Shaping a nanobody against a LysR family regulator

How can a few loops grip a helical surface where oily side chains lie among acids, bases and amides? That is the problem at this site on a LysR family transcriptional regulator from Pseudomonas aeruginosa. Every structure and binding effect described here comes from computation, not measurement.

Target sequence: MKTLGFSDDFDLYISVALTGSFSETGRVFEMPASSVMRRINNLEEKLETRLINRSTKKLVLTETGALFLKHARKISENINQARNEIKEHTSSAVGINLANK

Starting nanobody: QVQLVESGGGSVQPGESLRLSCQASGRDFVLYEIAWYRQAPGKQRELVARIDIFGSTNYGDSAWGRFTISRDNTRNTVYLQMTSLNVEDTAVYYCNGKMYLQPPGKEGESYWGRGTQVTVSS

Predicted starting complex, target first:
Amino acid sequence: MKTLGFSDDFDLYISVALTGSFSETGRVFEMPASSVMRRINNLEEKLETRLINRSTKKLVLTETGALFLKHARKISENINQARNEIKEHTSSAVGINLANK
Amino acid sequence: QVQLVESGGGSVQPGESLRLSCQASGRDFVLYEIAWYRQAPGKQRELVARIDIFGSTNYGDSAWGRFTISRDNTRNTVYLQMTSLNVEDTAVYYCNGKMYLQPPGKEGESYWGRGTQVTVSS
């Protein structure tokens, strides 16, 4: 099954939301600011709503943009939790790097 | 790339408080998850507290209820407020920064400060 097609765009969105900058996000992900902007535009088209208000010098989230970021946060937390649980399982299984508490 | 400098360590008596600071230099501090670790002589380095890019916090068992981690993105600084210190809190405290989002070529990168000594003795 194809994904919704926004896994990588998800990370770009979080970075744009937190940095307030297409160009700063572009530097972090090593791509042109125009490419970042295009991917965010595509995400907004797929969702049929604006997530970011571009009318000021600093980018500001719309209400739907804040809602989307709230869900993005939950997804990111779940991914990190899954990674940590796998690392803890692997560390316990082999006994290397185990922090006894 | 980020560079981290810890400060605020010192010698105190049991029951007293200290506030440690981790000052970051470089761009994109807002995208870094920051953690405090500590290492006592002869022991393994252990997590004390962690704060992610959304401000969510996580505490190690030894710190829970006594320590508070916070961040100030305008000052590129993370703080560890330590209260009710006891002799077992004596250690070198290290700040660690890790890029929360893992763009291509930056996976697994983390950065360590040089540490600051905290000594609790009567």

Residues are numbered sequentially along each chain, not by an antibody scheme. Every swap is in the binder, and each variant is built on and compared with the incumbent, the best design so far.

Q: What does P103V do in CDR3?

A: It is predicted to strengthen binding greatly and becomes the incumbent. Proline touches the target's F29, while valine covers V28 as well. The binder also resettles: its F54 and S56 reach target E77, and its Q102 backbone hydrogen-bonds to target D11. Better nonpolar coverage and a freer backbone may both contribute.

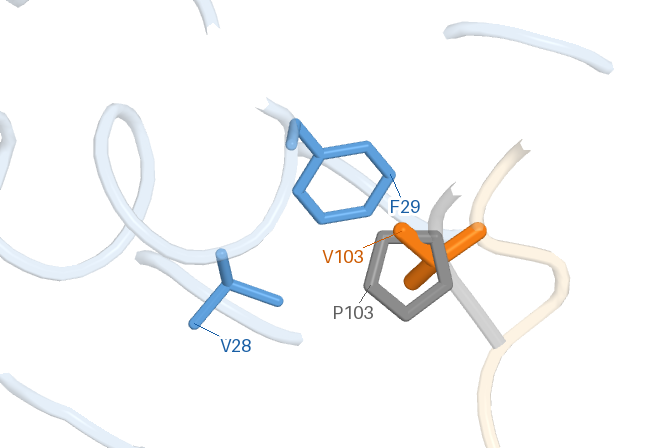
P103V beside target V28 and F29, with the old side chain gray, the new one orange and target residues blue. Here and below, any dashes link polar atoms that lie close in one sampled model; some don't hold up in repeat predictions, and the text doesn't count them.

Q: How do F54L in CDR2 and N96W in CDR3 fare together?

A: The pair is predicted to weaken binding sharply and is dropped. F54 lies against the target's I14, R73 and E77; leucine keeps R73 and trades the others for L69. The binder moves, and its S56 loses the hydrogen bond to E77. The ring may fit better, but tryptophan could disturb the fold even though position 96 makes no lasting target contact.

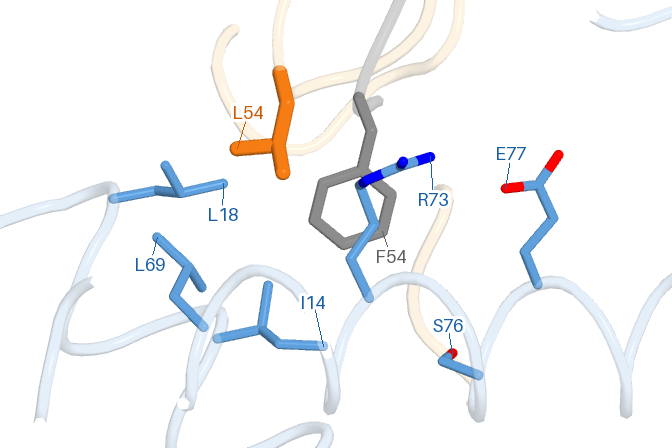
F54L with target I14, L18, L69, R73, S76 and E77.

Q: What follows from K98R and Q102R, both in CDR3?

A: Predicted binding strengthens, and both swaps enter the incumbent. K98 sits near the target's positive K87; arginine hydrogen-bonds to N80, though it is near positive R83. R102 keeps the backbone bond to target D11 and gives up glutamine's bond to R83, adding a salt bridge to D11, contact with I79 and a bond to the S7 backbone. This variant cannot divide the credit.

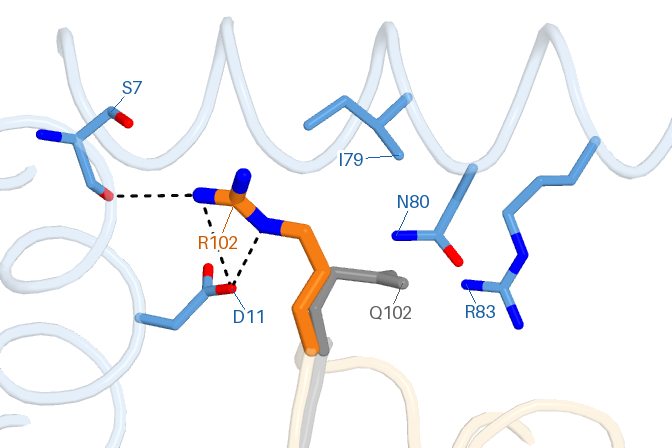
Q102R with target S7, D11, I79, N80 and R83.

Q: What about K106R in CDR3?

A: Predicted binding holds level, so the incumbent stays. Lysine and arginine both donate a hydrogen bond to the backbone of target V28, and either appears adequate.

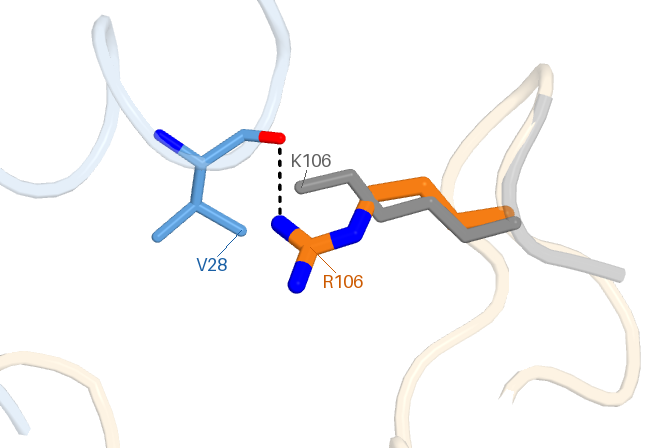
K106R beside target V28.

Q: What happens with I53L in CDR2?

A: This swap is predicted to weaken binding greatly and is discarded. Both isomers rest against target L18, but the binder's F54 loses contact with target E77, and its R102 approaches positive target R83. Moving the side chain's branch point may unsettle the loop, though the contacts hardly explain so large an effect.

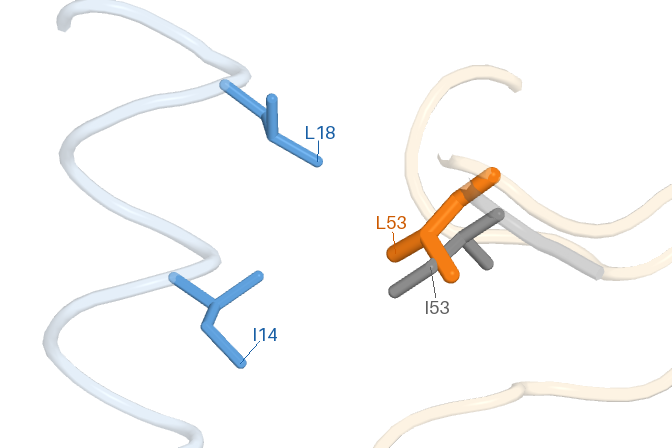
I53L with target I14 and L18.

Q: How does D52N in CDR2 compare?

A: It is predicted to strengthen binding and is carried forward. Aspartate places a negative charge near the target's negative E77, whereas asparagine hydrogen-bonds to it. A likely repulsion becomes an attraction with little change in size.

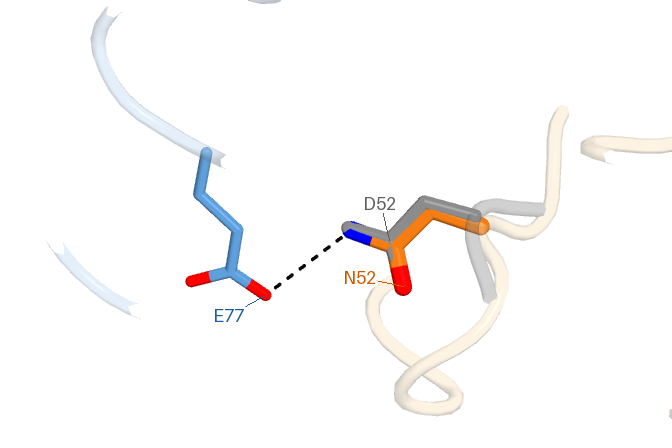
D52N beside target E77.

Q: What comes of pairing M99L with K106R in CDR3?

A: Binding is predicted to stay much the same, and neither swap is kept. Methionine only grazes target V28, leucine makes no lasting contact, and R106 preserves the bond to the V28 backbone. Elsewhere, binder V30 gains contact with target L18, while binder R50 loses its salt bridge to target E88.

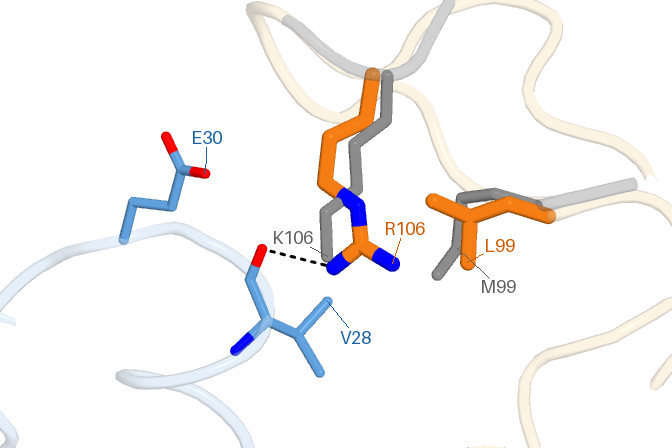
K106R and M99L with target V28 and E30.

Q: What is the effect of L31V in CDR1 with L101N in CDR3?

A: A large weakening of binding is predicted, and the incumbent stands. L31 nestles among the target's S15, L18, T19 and V28, and L101 against D11, I14 and S15. The variant cannot be placed reliably on the target, so its contacts are unknown. Shortening one leucine and making the other polar plausibly strips away nonpolar contact, but their shares are unresolved.

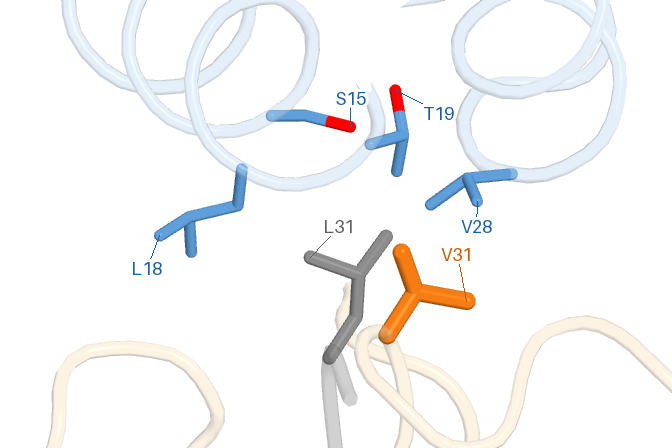
L31V with target S15, L18, T19 and V28.

Q: Where do D28N in CDR1 and R102Y in CDR3 lead?

A: They leave predicted binding about unchanged and are set aside. Binder N28 keeps its contact with target V28 and adds a hydrogen bond to E24. Y102 loses the salt bridge to target D11 and the contact with I79, but retains the backbone bond to D11. The effects may cancel, or both may be small.

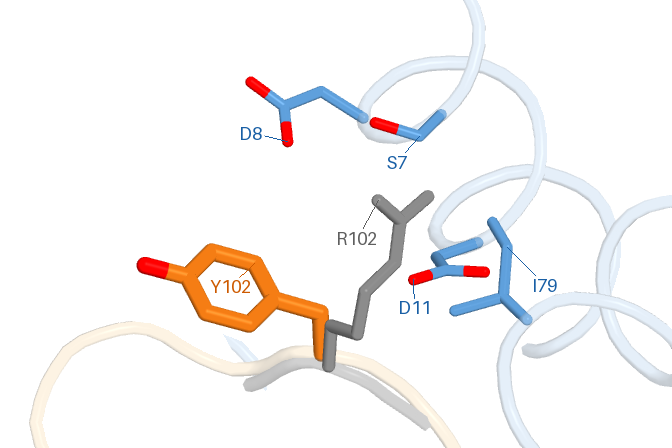
R102Y with target S7, D8, D11 and I79.

Q: What does combining L31F in CDR1 with Y100K in CDR3 do?

A: It is predicted to weaken binding severely and is not retained. Phenylalanine meets the same target residues as L31. Y100 lies against the target's S76 and N80, its backbone bonded to N80, while lysine merely brushes D11 and N80. The binder's R50 and N52 also lose their links to target E88 and E77. Losing the tyrosine ring or crowding position 31 could be responsible.

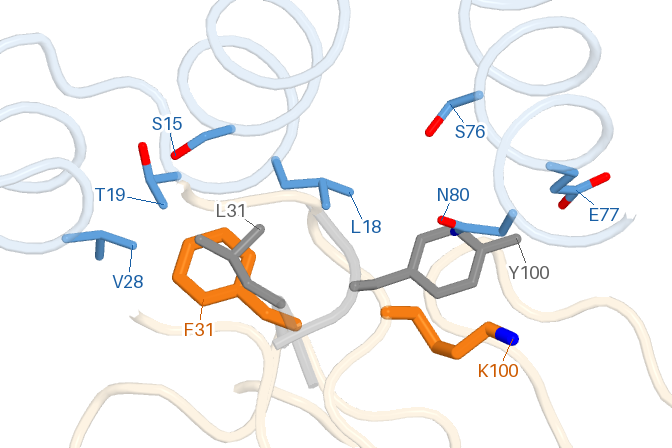
L31F and Y100K with target S15, L18, T19, V28, S76, E77 and N80.

Q: And Y100K with L101W, side by side in CDR3?

A: Predicted binding weakens drastically, so the incumbent remains. No dependable arrangement of the complex emerges. The swaps remove the ring from the target's S76 and N80 and put a bulky indole where leucine fits against D11, I14 and S15. Either might disrupt the fit.

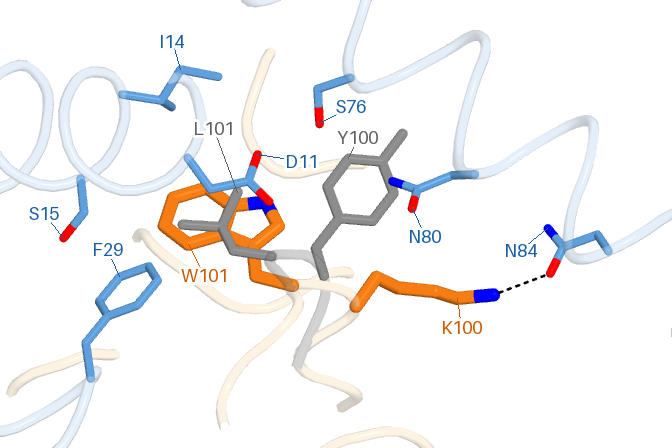
L101W and Y100K with target D11, I14, S15, F29, S76, N80 and N84.

Q: How does L101Y fare alone?

A: The swap is predicted to weaken binding greatly and is rejected. Tyrosine keeps leucine's target contacts and adds F29. However, binder R98 and the Y100 backbone lose their bonds to target N80, with Y100 bonding to the backbone of S76 and E77 instead. The larger side chain seems to displace its neighbors, so extra contact need not mean better fit.

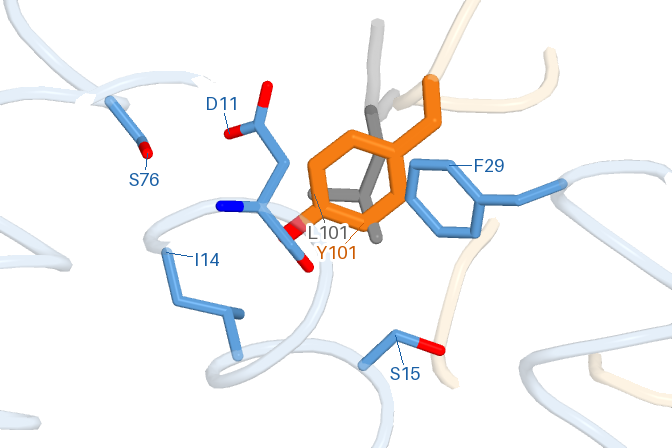
L101Y with target D11, I14, S15, F29 and S76.

Q: What results from R50H in CDR2?

A: Much weaker binding is predicted, and arginine stays. It reaches the target's N84 and forms a salt bridge with E88, whereas the shorter, mostly neutral histidine holds neither. The binder repositions, and its R98 and Y100 backbone lose their bonds to target N80, although Y100 forms another. Since the bridge also vanishes with M99L and K106R at no evident cost, reach and positioning may matter more than that bridge alone.

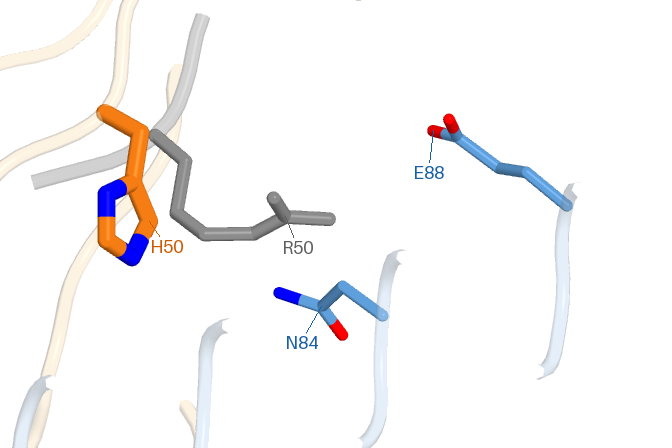
R50H with target N84 and E88.

Q: What do L31R in CDR1 and I53V in CDR2 do together?

A: They are predicted to weaken binding by a wide margin and are left behind. Arginine keeps target V28 but loses S15, L18 and T19, and the shorter valine scarcely reaches L18. Both swaps withdraw nonpolar surface from L18, a plausible cause that cannot be pinned on either alone.

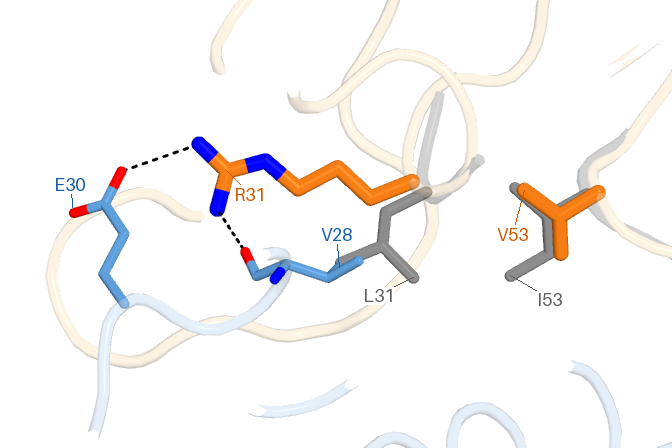
L31R and I53V with target V28 and E30, the old binder laid onto the new pose.

Q: What is the outcome of V30M in CDR1?

A: Predicted binding is essentially unaltered, and valine is retained. Valine skims the target's L18 and T19, while the longer methionine settles against them. Ordering a flexible side chain may offset the added contact.

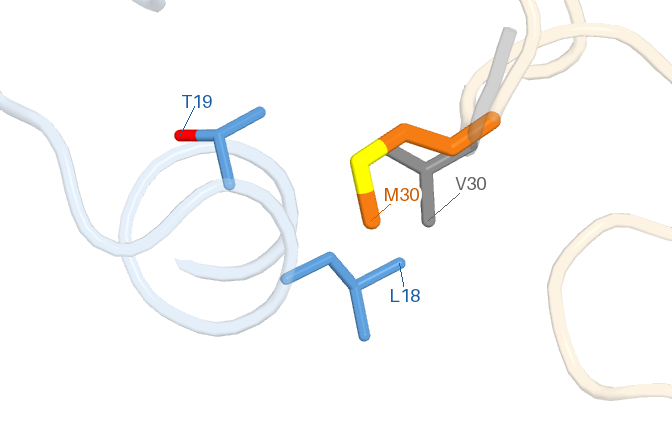
V30M with target L18 and T19.

Q: What does R102K do in CDR3?

A: It makes no clear difference to predicted binding, so the incumbent is kept. Lysine loses the salt bridge to target D11 and the contact with I79 but, like glutamine and tyrosine, keeps the backbone bond to D11. The side chain here therefore seems to matter little.

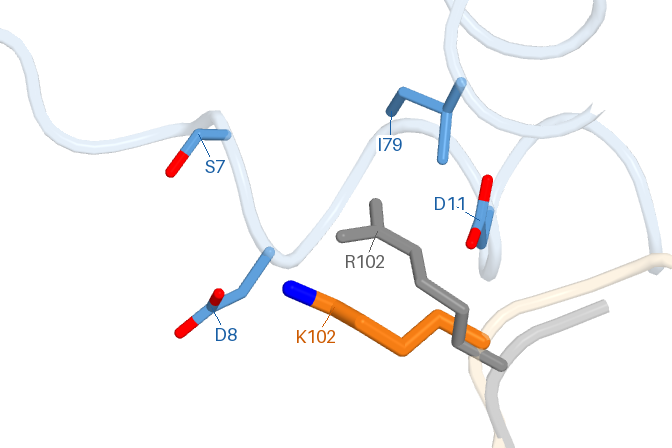
R102K with target S7, D8, D11 and I79.

Q: How does R98T in CDR3 turn out?

A: Binding is predicted to remain about even, and the swap is not adopted. Threonine makes no lasting target contact, shedding both the hydrogen bond to N80 and the nearby repulsion from R83, which may balance. Neither R98 nor R102 appears essential alone, so the source of their joint gain remains uncertain.

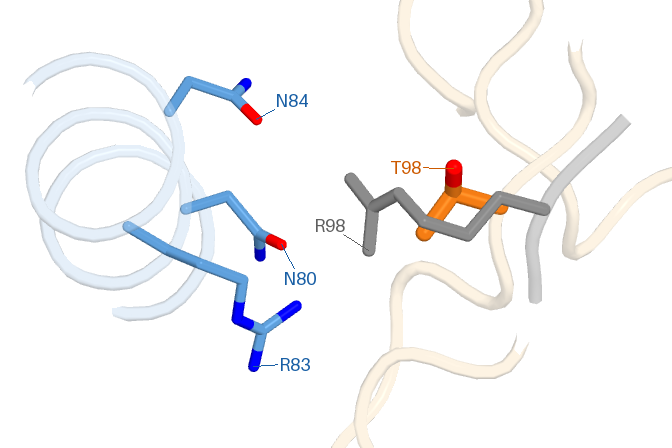
R98T with target N80, R83 and N84.

The best design overall carries D52N, K98R, Q102R and P103V. It is predicted to bind far more strongly than the start, with a confidently modelled interface.

Final nanobody: QVQLVESGGGSVQPGESLRLSCQASGRDFVLYEIAWYRQAPGKQRELVARINIFGSTNYGDSAWGRFTISRDNTRNTVYLQMTSLNVEDTAVYYCNGRMYLRVPGKEGESYWGRGTQVTVSS

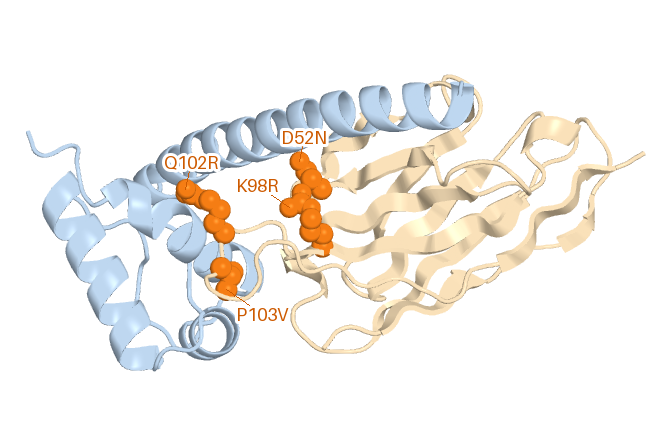
The final complex, with the target pale blue, the binder pale orange and side chains that differ from the start as orange spheres.

For this target, the predictions favor closely sized nonpolar side chains: I53 against the target's L18, L101 against I14 and S15, and V103 over V28 and F29. They also favor the long, positive R50 toward target N84 and E88, and a neutral hydrogen-bond donor at binder position 52, facing target E77. Binder L31 and the rings of F54 and Y100 look worth keeping, though they are changed only in pairs.

Binder positions 30, 98, 102 and 106 tolerate the single swaps tried from their final residues, with 102 gripping target D11 through its backbone. The predictions argue against an acid beside target E77, extra bulk at binder 101, altered branching at 53, and histidine in place of R50.